# Side-chain changes in a nanobody against an alphaproteobacterial DNA-binding protein

Target, a DNA-binding protein from Alphaproteobacteria: MIKTSTEILVALGEALRARRVALNLSQEEAARRAGIGVRTLRRIESAGQGTIESLVNVAVAMRCEEKLGDIFPLPPARSMDELMQQQRQAAELKRPQRARRMTPR

Starting nanobody, numbered sequentially along the chain: QVQLVESGGGSVQAGGSLRLSCAASGYLLSYSVAGWFRQAPGKEREGVAALDLKRGITYYADSVKGRFTVSLDNAKNTVYLQMNSLKPEDTALYYCAAFDLITLSSLIRGAKIYWGQGTQVTVSA

In silico complex, binder last:
């Protein structure tokens, strides 16, 4: 069953609040660690409203960034051969480096 | 980053069974795939069995289908390979591996295969 975007956003905010409470963090402390305003954090928790950057910053502050690792999975491989082909494709991608720049356009 | 330690290898007569274990340091479910590879003398390393860790889908080389079973014990952070009806051609050094496909994680940390040191399986005729 597909949920609406609004339902998913509310659930996201609720999960984030639950994580913060489990870590024994106030909204003020969590916002400070994430480098965002406390009003911004409250809006994310209550309604799932905010920027992608703010969400990522909060996830890092709460040590949840690894859980984002699978948000956009490939379709499942159909065979061992296809699985290994997918691994080779992944290995060909270069890891981003902070100091590198793309050529300006 | 994960470290993988295989155990359970040994010598067995054709038709016998062995169960290989791969204990992981570091959380296996943070990776896309865990599986088993083997290399016989003079041959390239080949995939034997693999488990999609997120979906639970299993994959097998044609030569082992119906004889080998890959599984995960998440509580022990351990992957198993049950090998039944063993044949002399199954003789090889067996490696555990863990790796990512294209994911957010692999774009950040790189997508490479993490290998164990290997455990020898020898099947006598």
């Amino acid at each position: 069953m597909i949920k609406t975007s609004t339902e998913i956003l509310v659930a996201l905010g609720e999960a984030l609040r639950a994580r913060r409470v489990a870590l024994n963090l106030s909204q003020e402390e969590a916002a400070r660690r994430a480098g965002i305003g406390v009003r911004t954090l409250r809006r994310i928790e209550s309604a799932g409203q905010g920027t992608i950057e703010s969400l990522v910053n909060v996830a890092v502050a709460m040590r949840c960034e690894e859980k984002l690792g699978d948000i956009f999975p490939l379709p499942p491989a159909r065979s061992m051969d296809e699985l290994m082909q997918q691994q080779r494709q992944a290995a060909e991608l270069k890891r981003p480096q902070r100091a590198r720049r793309m050529t300006p356009r | 980053q994960v470290q993988l330690v295989e155990s359970g290898g040994g010598s067995v007569q054709a038709g016998g069974s062995l169960r290989l274990s791969c204990a992981a340091s570091g959380y296996l479910l943070s990776y896309s795939v865990a599986g088993w590879f083997r290399q016989a003398p003079g041959k390239e390393r080949e995939g034997v069995a693999a488990l999609d860790l997120k979906r639970g889908i299993t994959y097998y080389a044609d030569s082992v289908k119906g004889r080998f079973t890959v599984s995960l014990d998440n509580a022990k952070n351990t992957v198993y390979l049950q090998m039944n009806s063993l044949k002399p051609e199954d003789t090889a050094l067996y490696y555990c591996a863990a790796f990512d496909l294209i994911t957010l994680s692999s774009l950040i940390r790189g997508a490479k295969i993490y290998w164990g040191q290997g455990t020898q399986v020898t099947v006598s005729a």

All structures and binding outcomes here are computer predictions, not measurements.

## CDR3 along target residues 66–93

Trial 1 compares I102L with the starting design: predicted binding is stronger. This CDR3 residue keeps its packing on target L74 and A90 and trades Q89 for L93. Leucine branches farther from the backbone than isoleucine, which may help it fit between the two target leucines. The variant becomes the running best.

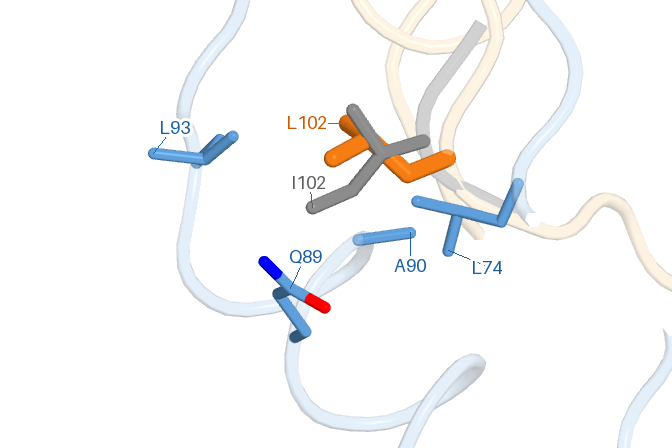
I102L beside target L74, Q89, A90 and L93, with the old side chain gray, the new one orange and the target blue. Dashes in these pictures mark polar contacts in a single prediction; the description keeps to bonds found in a majority of the models.

With L104I and S105K in trial 2, the binder is predicted to hold the target more tightly. Both CDR3 positions keep their backbone hydrogen bonds to target G69. Residue 104 shifts its packing from target L68 to I71, while K105 packs on E66 and G69 and forms salt bridges with E66 and D70. Binder L102 loses target A90. A positive charge plausibly suits this acidic stretch, although the two changes are not separated. Both carry forward.

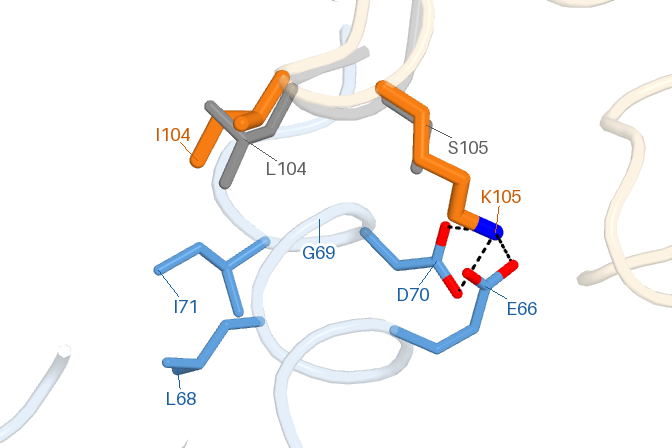
L104I and S105K with target E66, L68, G69, D70 and I71.

## CDR1 and CDR2 along target residues 66–83

In trial 3, predicted affinity after S30N, K54R and R55K stands below that of the running best. CDR1 residue 30 only grazes target E66 in either form, and CDR2 residue 54 keeps its salt bridge with D70. K55 still packs on target P76 but lacks arginine's hydrogen bond to the L74 backbone. That loss is a likely cost, suggesting that charge alone does not replace the guanidinium group. The changes are dropped.

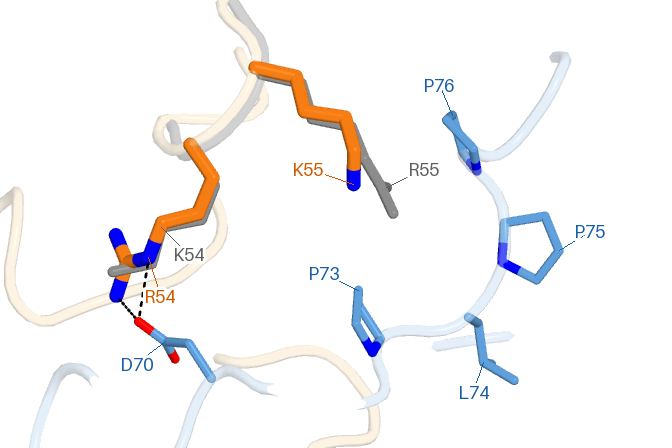
R55K and K54R near target D70 and P73 through P76.

Should V33I be made alone, as in trial 4, recognition of the target is expected to deteriorate. Valine and the larger isoleucine both pack on target L83 from CDR1, so the contacts do not explain the decline. The running best keeps V33.

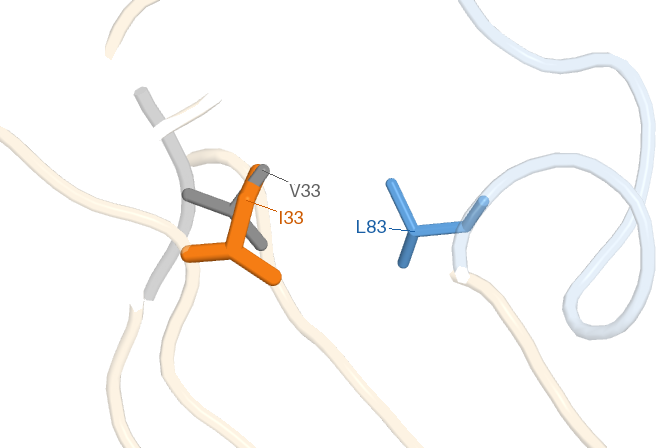
V33I against target L83.

## CDR2 and CDR3 around the target's 80s helix

When A50P, L101P and L107I are introduced in trial 5, the modelled complex is far weaker, with no reliable binding pose. In the running best, CDR2 A50 packs on target M80, CDR3 L101 on L83, Q86 and Q87, and L107 on L93. Proline restricts the backbone and removes an amide hydrogen, so either proline could distort the binding surface. None of the three is kept.

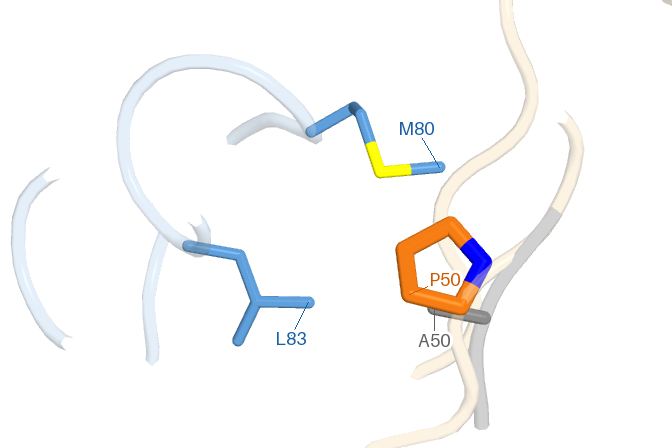
A50P near target M80 and L83, with the variant laid onto the earlier design's pose.

Trial 6 sets Y59I, S106Y and L107R against the running best: predicted binding is far weaker, and the binder cannot be placed with confidence. CDR2 Y59 normally hydrogen-bonds to the target A77 backbone and packs on A77, S79, M80 and L83. Isoleucine offers neither the hydroxyl nor the broad ring. In CDR3, tyrosine adds bulk where S106 has no stable contact, and arginine puts a charge where L107 meets target L93. Any of these could contribute, and all are discarded.

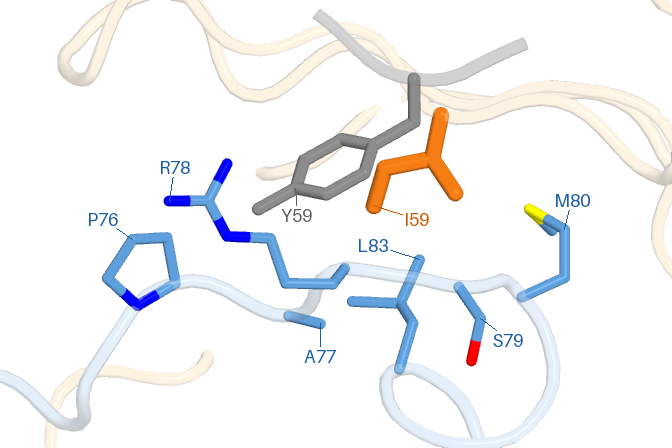
Y59I with target P76 through M80 and L83.

With K54W, R55Y and I113Y in trial 7, the binder is predicted to bind far less tightly and has no dependable pose. Aromatic rings replace binder K54, which pairs with target D70, R55, which bonds to the L74 backbone, and CDR3 I113, which packs on Q87. Losing the two CDR2 polar contacts is a plausible cause, though added bulk may also matter. The running best is unchanged.

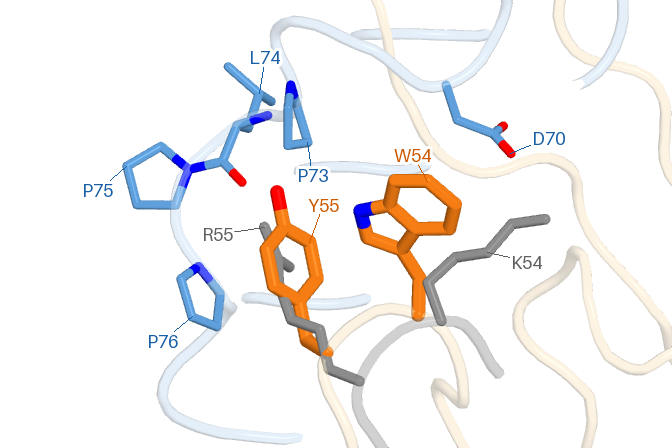
R55Y and K54W near target D70 and P73 through P76, with the variant laid onto the earlier design's pose.

Predicted affinity after F99Y, in trial 8, falls below that of the running best. In CDR3, F99 packs on target M84 and Q87, whereas Y99 retains only Q87. The added hydroxyl may sit poorly beside the nonpolar methionine. Phenylalanine stays.

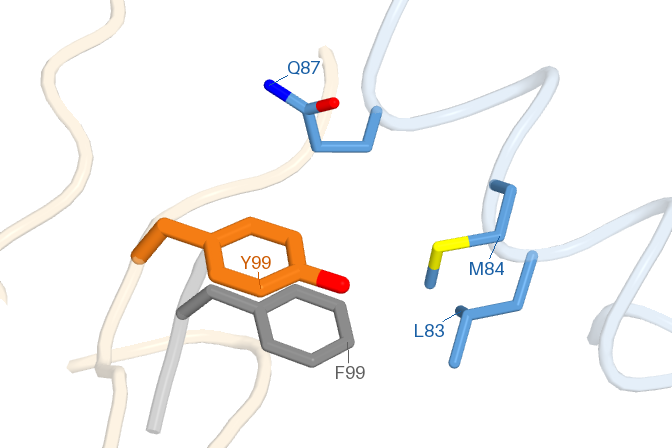
F99Y with target L83, M84 and Q87.

Should I57K, D100E and I113D be made together, as in trial 9, recognition is expected to improve. CDR2 residue 57 exchanges packing on target P76 for a hydrogen bond to the A77 backbone. In CDR3, residue 100 stays peripheral, brushing target A90, and D113 only skims Q87 and R98 where isoleucine packed on Q87.

Elsewhere, binder L102 regains target Q89, while the binder-to-target contacts A50–M80, K54–D70 and F99–M84 disappear. The new hydrogen bond may help, as may an acid near the target's basic tail, but the contacts do not clearly explain the net gain. All three changes join the running best.

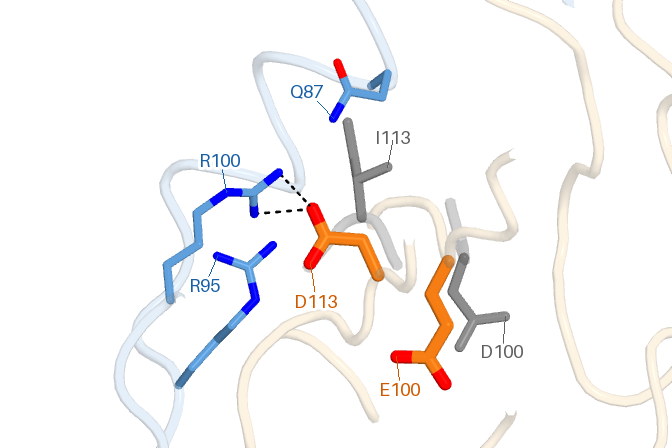
I113D and D100E near target Q87, R95 and R100, with the old binder laid onto the new pose.

## CDR2 and CDR3 at target residues 69–77

When R55K, I104L and L107I are introduced in trial 10, the modelled complex is much weaker. Binder residue 55 loses both target L74 and P76, residue 104 still packs on G69, and residue 107 loses what is by now a faint contact with L93. Binder L101, L102 and T103 gain packing on target L83, A90 and L74, respectively, while A111 loses A90. As in trial 3, lysine fails to make arginine's backbone bond, a likely part of the decline. The changes are set aside.

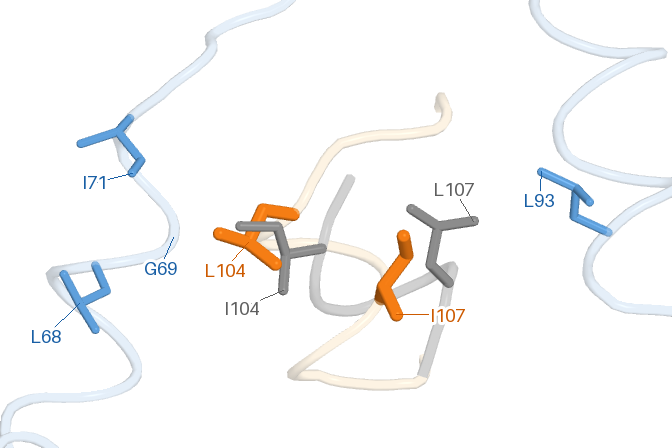
I104L and L107I with target L68, G69, I71 and L93.

Trial 11 compares L101M, I104D and Y114E, all in CDR3, with the running best: predicted binding is far weaker, and no convincing pose emerges. Beforehand, binder L101 packs on target Q86 and I104 on G69, while Y114 has no lasting contact. Aspartate at 104 would replace nonpolar packing with a negative charge near target D70, a plausible but unisolated penalty. None carries forward.

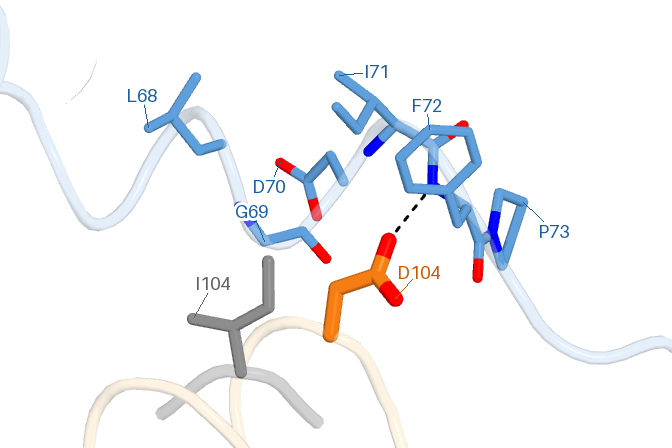
I104D beside target L68 through P73.

With K57Y, Y59N and T103Y in trial 12, the binder is expected to bind much less tightly, and its placement is unresolved. The changes replace both CDR2 side chains that bond to the target A77 backbone and enlarge a CDR3 residue that only grazes G69. Asparagine can hydrogen-bond but probably lacks the reach and surface to cover target M80 and L83 as Y59 does. The running best stands.

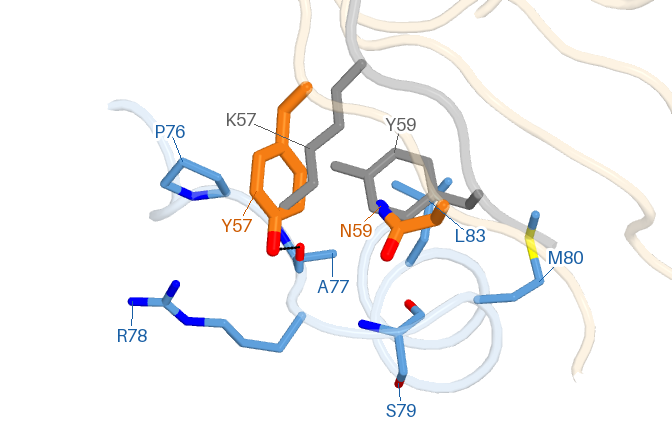
Y59N and K57Y with target P76 through M80 and L83.

## The three loops from target G69 to R95

In trial 13, predicted affinity after S32D, V33I and T103S stands above that of the running best. CDR1 residue 32 has no stable target contact in either form, residue 33 still packs on target L83, and CDR3 residue 103 still brushes G69. These contacts do not explain the gain. Because V33I alone is unfavorable in trial 4, its effect may depend on the surrounding sequence, or the other two changes may outweigh it. All three are kept.

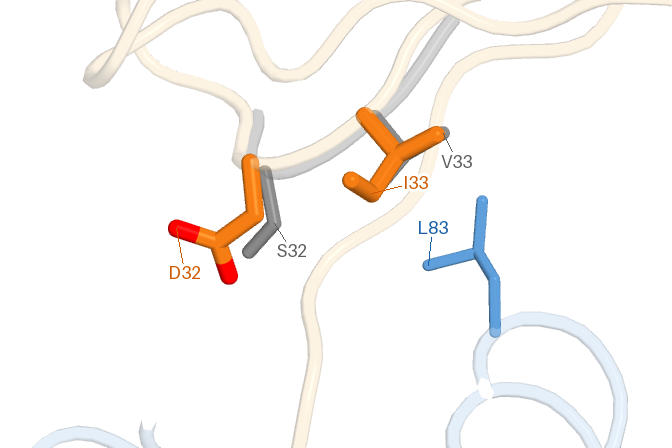
V33I and S32D near target L83.

Should K57H, E100D and S106T be made, as in trial 14, recognition is predicted to deteriorate. H57 packs on target P76, as isoleucine did, but lacks lysine's hydrogen bond to the A77 backbone. Binder residues 100 and 106 remain in marginal contact with target A90 and L93, respectively. The missing bond is the most evident candidate for the decline, and the changes are dropped.

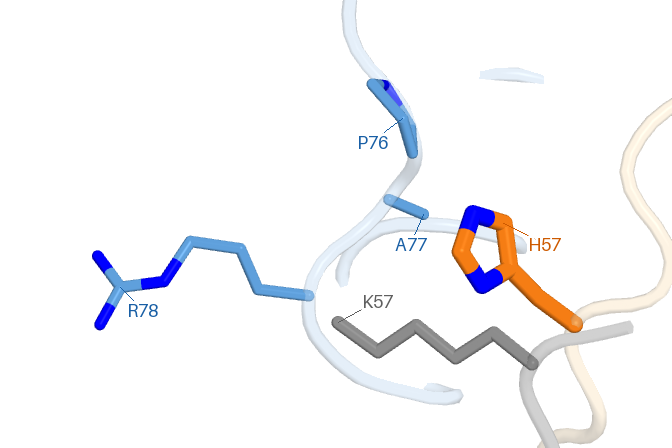
K57H beside target P76, A77 and R78.

When K57I, E100L and L101F are introduced in trial 15, the modelled complex is far weaker. Binder residue 57 again trades the target A77 bond for P76 packing, L100 grazes K94 instead of A90, and F101 packs on L83 instead of Q86. Binder L102 swaps target Q89 for A90, and A111 loses A90. The ring may displace CDR3 along the helix, compounding the lost bond. None is retained.

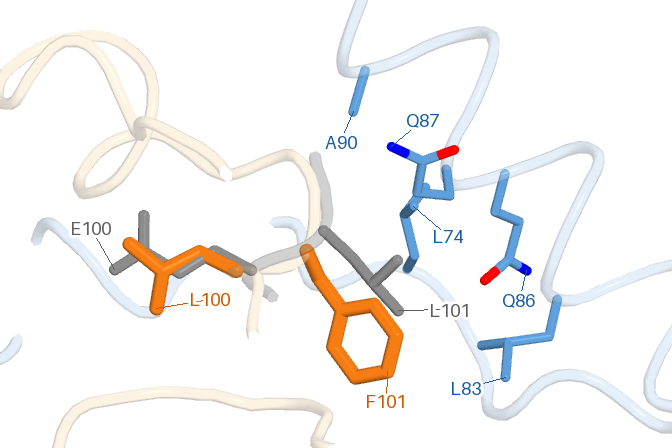
L101F and E100L with target L74, L83, Q86, Q87 and A90.

Trial 16 sets E100W, L102Q and R109D against the running best: predicted binding is far weaker, and the pose shifts. Binder residue 100 gains a backbone hydrogen bond to target K94, and residue 109 brushes E66 instead of R95. Q102 bonds to the target F72 backbone but gives up leucine's packing on L74, Q89 and L93.

Binder L101 gains packing on target L83 and Q87, and S106 on K94, but the binder-to-target packing of K105–E66, L107–L93 and A111–A90 is lost. The new hydrogen bonds seem not to compensate for the disrupted CDR3 packing. The changes are not kept.

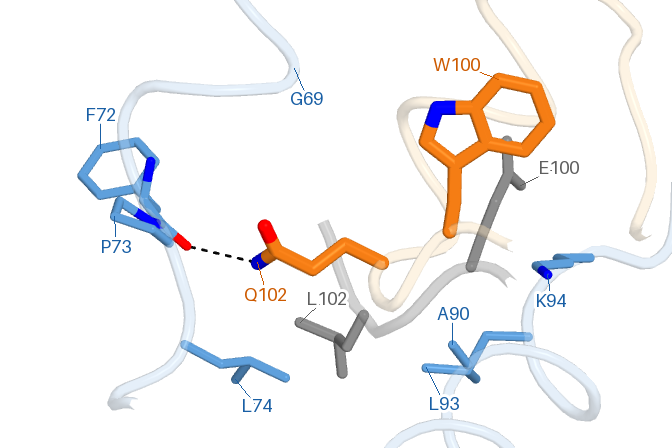
L102Q and E100W with target G69, F72, L74, A90, L93 and K94.

## The complete interface

The best design comes from trial 13 and carries S32D, V33I, I57K, D100E, I102L, T103S, L104I, S105K and I113D. Its modelled interface is confident, and its predicted binding is far stronger than that of the starting design.

Final sequence: QVQLVESGGGSVQAGGSLRLSCAASGYLLSYDIAGWFRQAPGKEREGVAALDLKRGKTYYADSVKGRFTVSLDNAKNTVYLQMNSLKPEDTALYYCAAFELLSIKSLIRGAKDYWGQGTQVTVSA

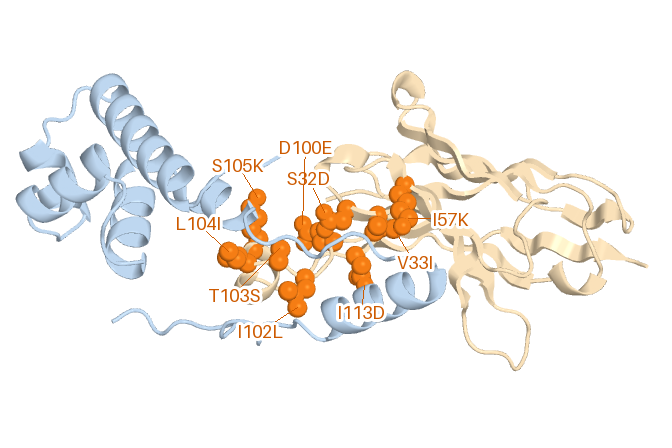
The final complex, with the target pale blue, the binder pale orange and the side chains that differ from the start as orange spheres.

## What the target wants from a binder

The predictions favor hydrogen-bond donors in CDR2 facing the target's loop backbone: R55 for L74, and K57 and Y59 for A77, with the tyrosine ring also covering M80 and L83. Along the adjoining helix, nonpolar binder residues supply the packing: I33 on L83, framework F37 on M84, F99 on Q87, L101 on Q86 and A111 on A90.

Farther along CDR3, they favor leucine at 102 between target L74 and L93, leucine at 107 on L93, and isoleucine at 104 against G69 and I71. Lysine at 105 complements target E66 and D70.

They disfavor tyrosine at binder position 99 and, in the combinations tried, replacing R55, K57 or Y59, placing proline at 50 or 101, adding an aromatic ring at 100 or 101, or putting polar or charged residues at 102, 104 or 107. Only the preferences for leucine at 102 and phenylalanine at 99 rest on single changes, so the others are less certain.